Engineer: The target is the NPCBM/NEW2 domain-containing protein from an unclassified Streptomyces, possibly a single domain of it: PKPAQGFQLASLAHSPYGNHTGPEVQTWRSSWVWQRWGLEVGDRRFGHGITVNSRSSVEITLNRQCGAFSARAGVDGLSVLTDATVRFSVYADGQRLWQSGALGYRDPAVAVQVPLTGRTSLRLVVERAGGGSLPTLASWADAVISCR

The starting design is a 93-residue minibinder: SDDMSIEELYKLVMELAKDAPEDLKELIKEIAEEGSEKSKLLLLMMAAMLKKMKKYLEDPEFKKEIEEKGDIEDFFNEMKFMIEELKKDFDSQ

The predicted pose of the binder on its target:
């Protein structure tokens, strides 16, 4: 069997422009804002990941056998002055596998580790969980899909 | 901070973005010309994003990473897209 390979979320191909041999973002099924550099959650900076709107959904077709999704999730440090909170959810093939509590500005990142064995799709959702209406960004930092 | 005028924020953002592509500068001008409290918050967020970029570009390892993943213009394009999406969402509320 092939050794496991890490696919960074920020570097995924976007369907239909990929070669379909690894995870690909389904652009027409996603609502998101990307930032691939300089991510900050709580008091920690991360070297890769994606930053999205507090109301976002990112759909990923896996295209190969994947074992896990991992990330560090939280409100991004660019969300200056926000009193909003957000909730992160991970779905595979329509089933919710993981969900955070309500996370606010400067809360430490929450570790995400979700098994993907036997799954064909991954959906990453952020939604507002409370607080005010100020612009709020959320980050899936160090986000990696491990696949064979 | 919370007492800066839109004009003061505009000047700050434009100085931070002096080397950015013209279409990002046009977006900054458009937001400032709208002149609302939402405009003020968007400009504050843009200043924070540009300061973060400048700080990170002073780190040689981060600068090398940016060059390996794509040119700096792609980074500015992602920032413009992010601000446009946030403005659209914010304006709809």
């Amino acid at each position: 069997p092939k050794p496991a390979q890490g696919f960074q979320l920020a570097s995924l191909a976007h369907s239909p422009y990929g070669n379909h041999t690894g995870p690909e973002v389904q652009t027409w099924r996603s609502s998101w804002v990307w930032q691939r550099w300089g991510l900050e959650v709580g008091d920690r900076r991360f070297g890769h990941g994606i930053t999205v709107n507090s109301r976002s959904s990112v759909e990923i077709t896996l295209n190969r056998q994947c074992g896990a999704f991992s990330a560090r999730a939280g409100v991004d440090g660019l969300s200056v002055l926000t009193d909003a909170t957000v909730r992160f959810s991970v779905y595979a093939d329509g089933q919710r596998l993981w969900q955070s509590g309500a996370l606010g500005y400067r809360d430490p990142a929450v570790a995400v580790q979700v098994p993907l064995t036997g799954r064909t799709s991954l959906r990453l959702v952020v939604e507002r969980a409370g607080g005010g209406s100020l612009p709020t960004l959320a980050s899936w930092a160090d986000a990696v899909i491990s696949c064979r | 901070s919370d007492d800066m005028s839109i004009e003061e924020l505009y000047k700050l953002v434009m100085e931070l973005a002096k080397d950015a592509p013209e279409d990002l500068k046009e977006l900054i001008k458009e937001i400032a010309e709208e002149g609302s409290e939402k405009s003020k918050l968007l400009l504050l967020m843009m200043a924070a994003m540009l300061k973060k970029m400048k700080k990170y570009l002073e780190d040689p390892e981060f600068k090398k990473e940016i060059e390996e993943k794509g040119d700096i213009e792609d980074f500015f394009n992602e920032m413009k897209f992010m601000i446009e999406e946030l403005k659209k969402d914010f304006d709809s509320q």

Where does it sit?

Analyst: Binder helices 3, 4 and 5 cover a site containing the target's tryptophans W32, W34 and W37, its nonpolar L78, L134, P135 and L137, and its charged R36, E40, R45 and R55. Every structure and binding effect here is predicted, not measured. Each variant mutates the best binder so far, called the parent.

Engineer: Binder F62 in helix 4 rests on target W37, and D89 in helix 5 forms a salt bridge with target R55. What do F62T and D89T do together?

Analyst: The variant underperforms in silico. T62 only grazes target R45, while T89 hydrogen-bonds to target N53. Losing the aromatic packing, the charge pair or both could explain it.

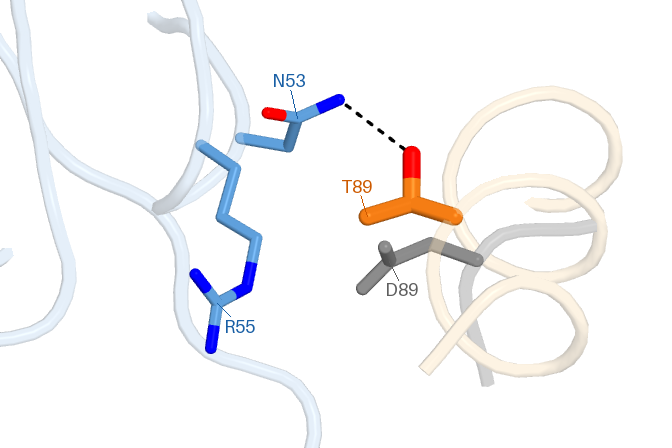
D89T is shown near N53 and R55, with the old side chain gray, the new one orange and target residues blue. Only one of the repeated predictions is pictured each time, with dashes for its possible hydrogen bonds; some don't hold up in repeat predictions, and the text doesn't count them.

Engineer: In helix 5, E78 pairs with target R36, and M82 lies against target V33 and L137. How about E78H with M82S?

Analyst: Predicted binding is about the same, so the parent stays. The binder shifts, H78 settles on target W34, and the small serine makes only faint contact. The new ring packing may offset what is lost.

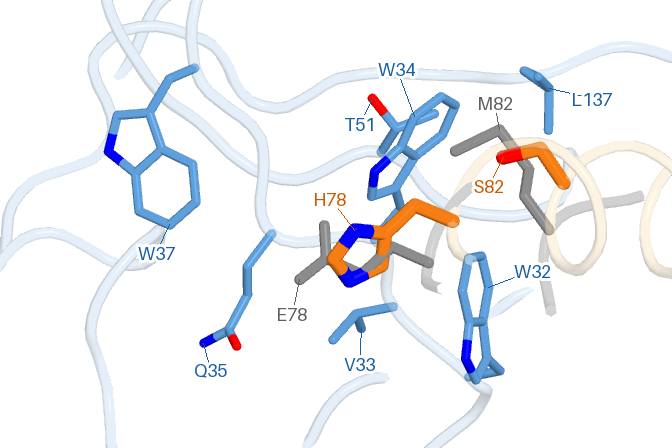
E78H and M82S are shown with target W32, V33, W34 and L137.

Engineer: L41 in helix 3 touches target L134, and L86 in helix 5 touches target L137. What happens with L41Y and L86H?

Analyst: The pair is predicted to bind worse. Y41 adds a hydrogen bond to the backbone of target P135, and H86 lies on P135 and L137. But the pose moves, separating binder M45 from target P135 and binder M82 from target L137. The rings may crowd this nonpolar patch.

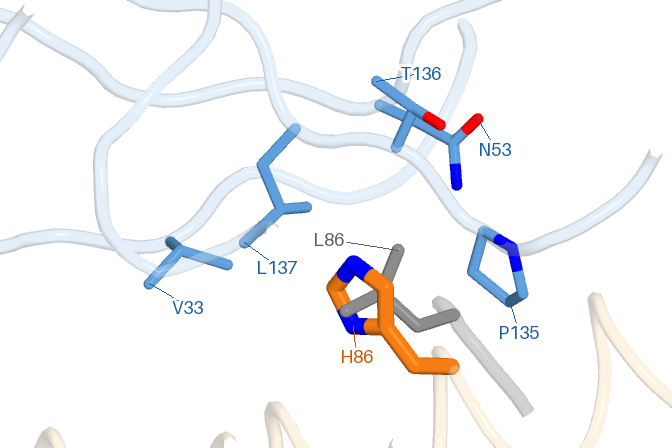
L86H is shown beside target N53, P135 and L137.

Engineer: Take M82Q, at the V33 and L137 contact, with Q93T at the binder's end, which brushes target R55, R128 and S133.

Analyst: The predicted effect is negative. Q82 keeps target V33 but loses L137, and T93 has no lasting contact. Lost packing may matter when nothing replaces it, though either mutation could be responsible.

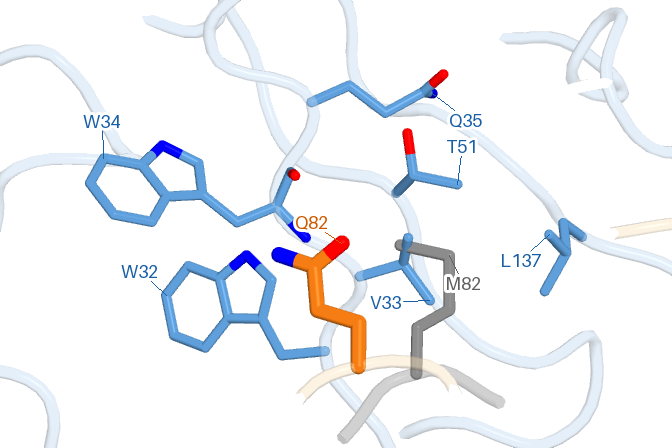
M82Q is shown among target V33, W34 and L137.

Engineer: F81 in helix 5 sits on target W32. What does F81L do?

Analyst: It leaves predicted binding essentially unchanged, and the parent stays. Leucine still covers W32, while binder F90 and Q93 pick up target S133. An aromatic ring seems unnecessary here.

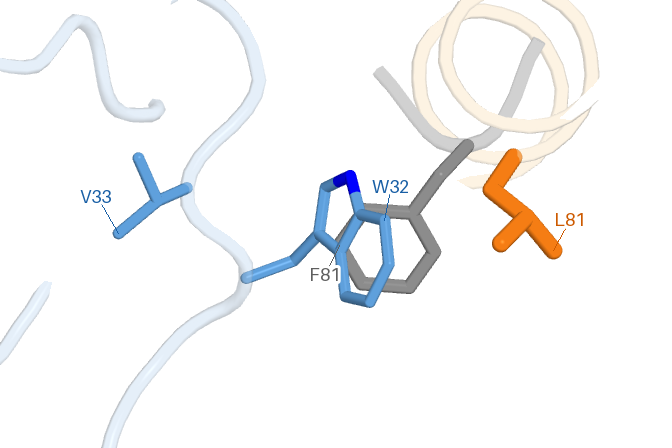
F81L is shown next to target W32 and V33.

Engineer: Y56 in helix 3 skims target G38, E40 and R45, and K69 in helix 4 skims target R36 and G47. What about Y56F plus K69A?

Analyst: Predicted binding is weaker, although F56 packs against target W37, G38 and R45, and A69 still skims R36. The contacts offer no clear explanation.

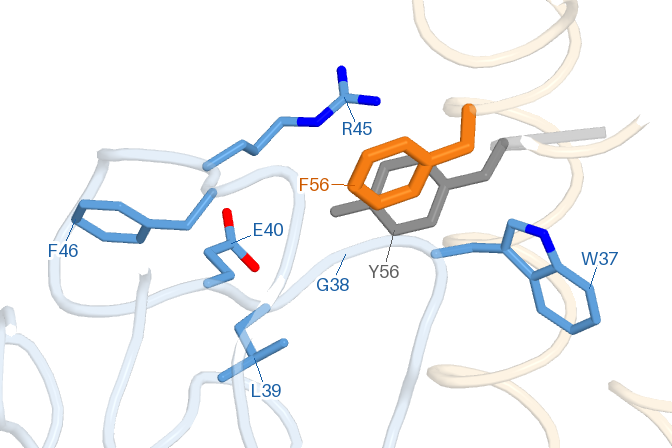
Y56F is shown with target W37, G38, E40 and R45.

Engineer: What if L86K alone replaces the leucine on target L137?

Analyst: That is predicted to diminish binding. The binder cannot be placed reliably, so its contacts are unknown. A charge is probably costly against this nonpolar surface.

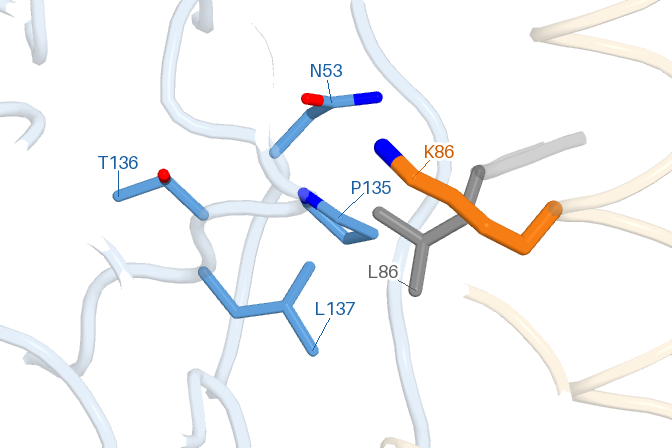
L86K is shown near target N53, P135 and L137.

Engineer: K52 in helix 3 hydrogen-bonds to the backbone of target G38 and leans on target L78. How does K52I fare with M82L, at the V33 and L137 contact?

Analyst: It underperforms badly in silico, and its pose is uncertain. Isoleucine cannot make lysine's side-chain hydrogen bond, and branched leucine may fit differently from flexible methionine, but their effects cannot be separated.

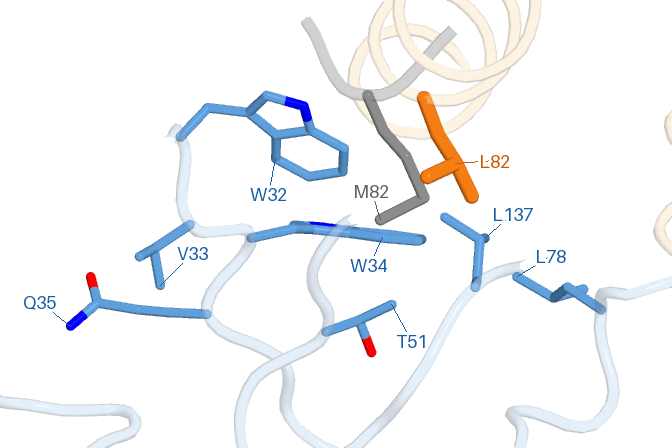
M82L is shown with target V33, W34 and L137.

Engineer: And K52G alone, removing the side chain that meets target G38 and L78?

Analyst: It is predicted to bind worse. G52 makes no stable contact, and binder F75 comes off target W37. Glycine supplies neither packing nor an amine, and may also loosen the helix.

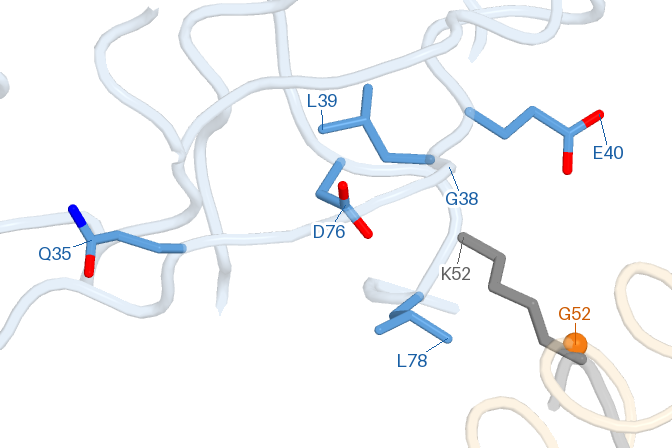
K52G is shown near target G38, E40 and L78.

Engineer: What about K52W, putting a large ring at that same contact?

Analyst: The predicted effect is negative, and no dependable pose emerges. Bulk apparently cannot replace lysine, whose slender chain can pack while its charged tip reaches polar partners.

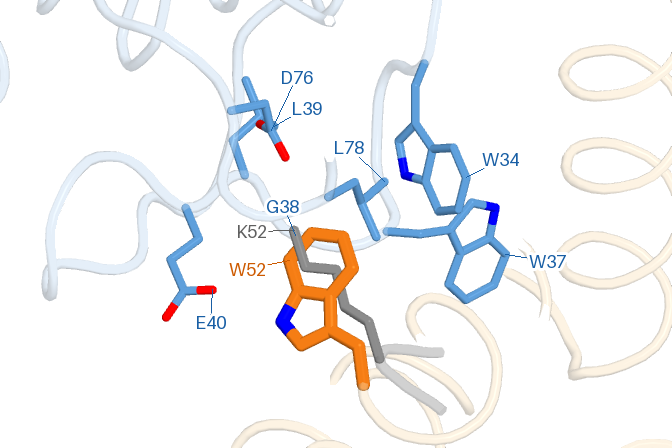
K52W is shown with target G38, E40 and L78.

Engineer: D3, in the loop at the binder's start, has no regular contact with the target. What does D3N do?

Analyst: It outperforms the parent in silico and takes its place. N3 stays out of the interface too. Elsewhere, binder M53 gains target L78, and binder K69 and E78 hydrogen-bond to the backbones of target G47 and R36, respectively. How a remote mutation would cause this is unclear.

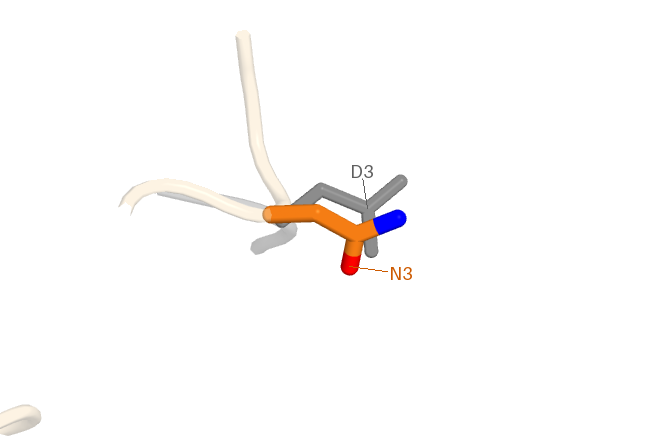
D3N is shown with the old binder laid onto the new pose and no target residue close enough to draw.

Engineer: With N3 carried forward, F81 lies on target W32, and L86 on target P135 and L137. How about F81W and L86N?

Analyst: Predicted binding is much weaker. Both new side chains make only glancing contact, and the interactions gained with D3N disappear. Asparagine likely covers the nonpolar patch poorly, as the other polar replacements at 86 suggest, though the larger tryptophan may contribute.

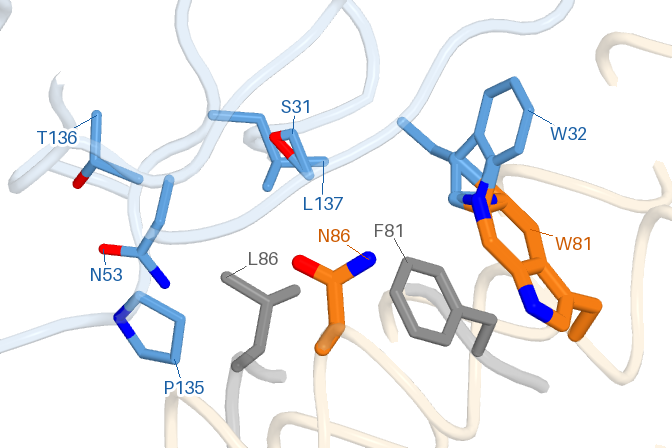
L86N and F81W are shown with target S31, W32, P135 and L137.

Engineer: What does L41I do to the leucine resting on target L134?

Analyst: Predicted binding hardly moves, so the parent is retained. I41 touches target L134 and P135, with contacts gained and lost elsewhere. The similarly sized nonpolar side chains seem interchangeable in this setting.

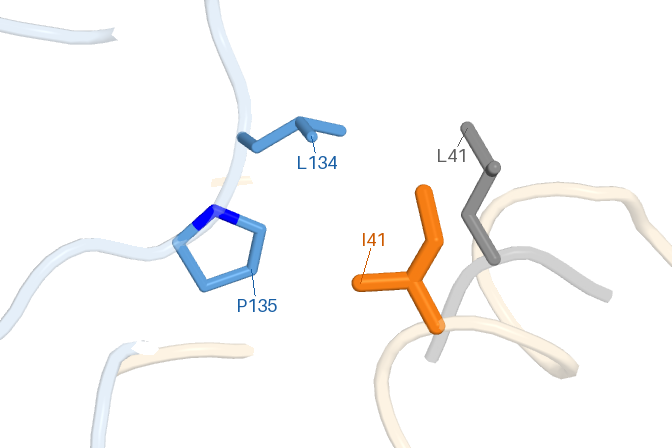
L41I is shown beside target L134 and P135.

Engineer: F62 now contacts target W37, G38 and R45, and F75 in helix 5 contacts target W37. What about F62Y with F75A?

Analyst: Together they are predicted to diminish binding. Y62 hydrogen-bonds to target R45 but gives up its packing, and A75 still touches W37. Binder K52 trades a salt bridge with target E40 for a hydrogen bond to the target's G38 backbone. Reduced aromatic packing is a plausible cause, at either position.

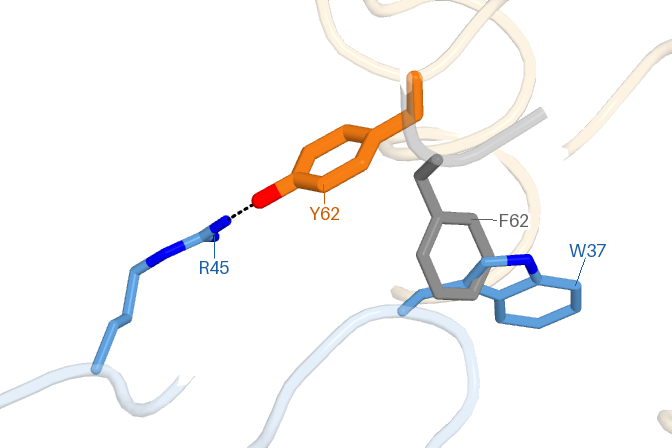
F62Y is shown near target W37 and R45, with the old binder laid onto the new pose.

Engineer: E78 packs and hydrogen-bonds with target R36 and W37, and forms a salt bridge with R36. What if E78Q accompanies L41I, at the target L134 contact?

Analyst: This variant is predicted to bind far better and becomes the parent. The binder repositions, bringing Q78 and F75 onto target W34, K52 onto target V80, and F62 from target W37 to L39. I41 only brushes L134. Since L41I alone is neutral, E78Q is the likely driver, perhaps in combination with it. Removing the charge may release the helix from R36 to lie against W34, which H78 also reaches.

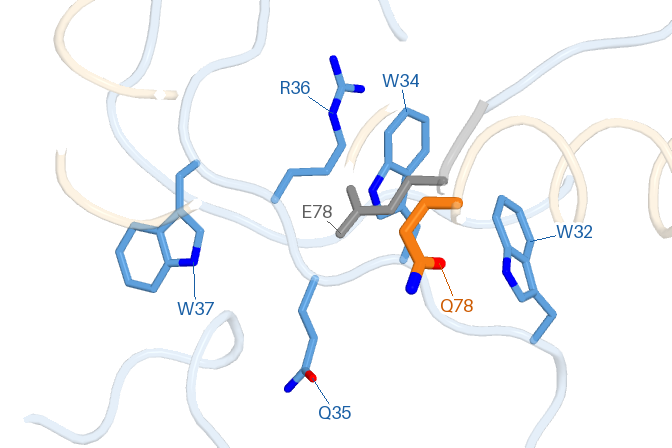
E78Q is shown among target W34, R36 and W37.

Engineer: On that parent, M53 in helix 3 just reaches target L78, and nearby K55 has no persistent target contact. What do M53S and K55E do?

Analyst: They are predicted to boost binding, and both are kept. S53 still grazes L78, and E55 stays clear of the target. The contacts explain neither the gain nor which mutation supplies it.

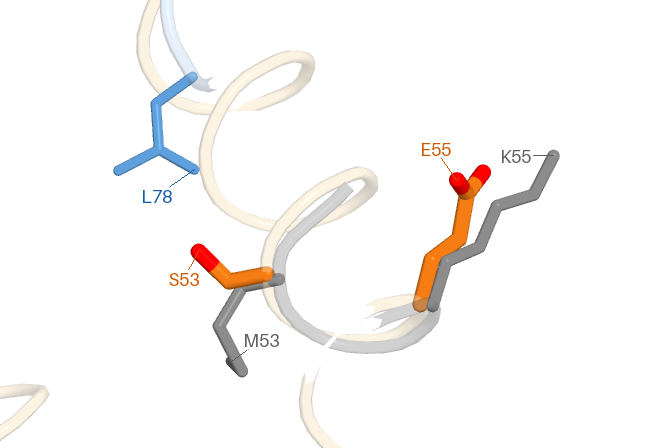
M53S and K55E are shown with target L78.

Engineer: D89 now hydrogen-bonds to target N53 as well as pairing with target R55. What happens with D89K?

Analyst: Predicted binding is far weaker. K89 hardly meets N53, the salt bridge is gone, and binder A48, K52 and F62 lose packing elsewhere. Lysine probably repels the arginine that aspartate attracts, which fits the earlier setback involving D89T.

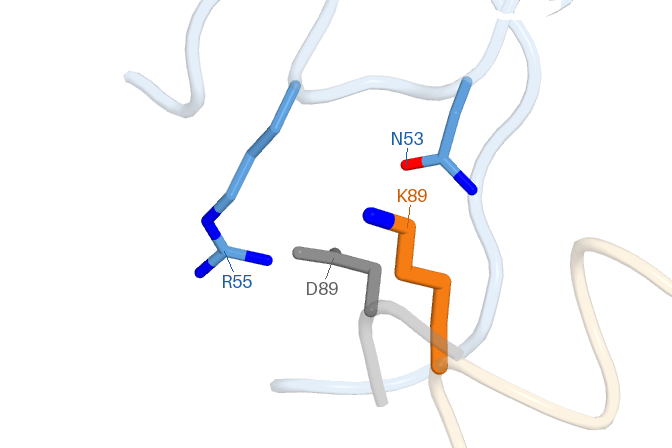
D89K is shown with target N53 and R55.

Engineer: Which design comes out best overall?

Analyst: The one carrying D3N, L41I, M53S, K55E and E78Q. It is predicted to bind far better than the start, with a confidently modelled interface. Its sequence is: SDNMSIEELYKLVMELAKDAPEDLKELIKEIAEEGSEKSKILLLMMAAMLKKSKEYLEDPEFKKEIEEKGDIEDFFNQMKFMIEELKKDFDSQ

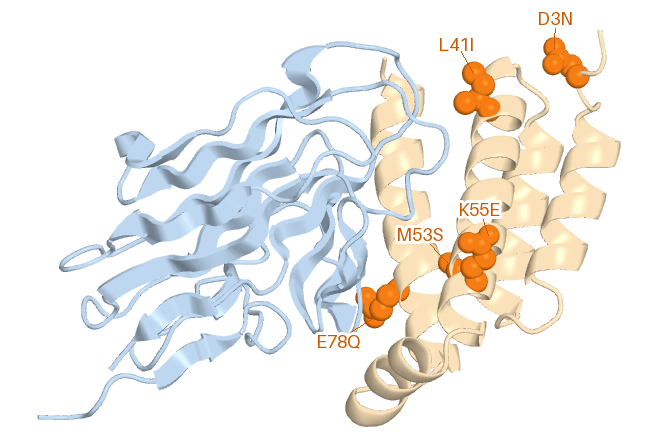
The final complex is shown with the target pale blue, the binder pale orange and the side chains that differ from the start as orange spheres.

Engineer: So what does this target want from a binder?

Analyst: The predictions favor nonpolar packing flanked by matched charges. Binder F75, Q78, M79 and M82 cover target W34, with neutral glutamine favored over glutamate at 78 when paired with I41. Binder F81 meets target W32, where leucine also serves in the starting design. Binder M45, M82, L86 and F90 cover the target's P135 and L137 patch, and position 86 appears to need a nonpolar side chain.

Binder K52 offers a long, positive side chain that packs on target L78 and V80 and pairs with E40, which binder Y56 also hydrogen-bonds. Acidic binder D59 and D89 face target R45 and R55, respectively, and binder F62 packs on target G38, L39 and R45.

The clearest things to avoid, by prediction, are lysine at binder positions 86 or 89 and glycine or tryptophan at 52. Other polar residues at 86, and replacing the phenylalanines at 62 or 75, also look unfavorable, though that evidence comes only from paired mutations.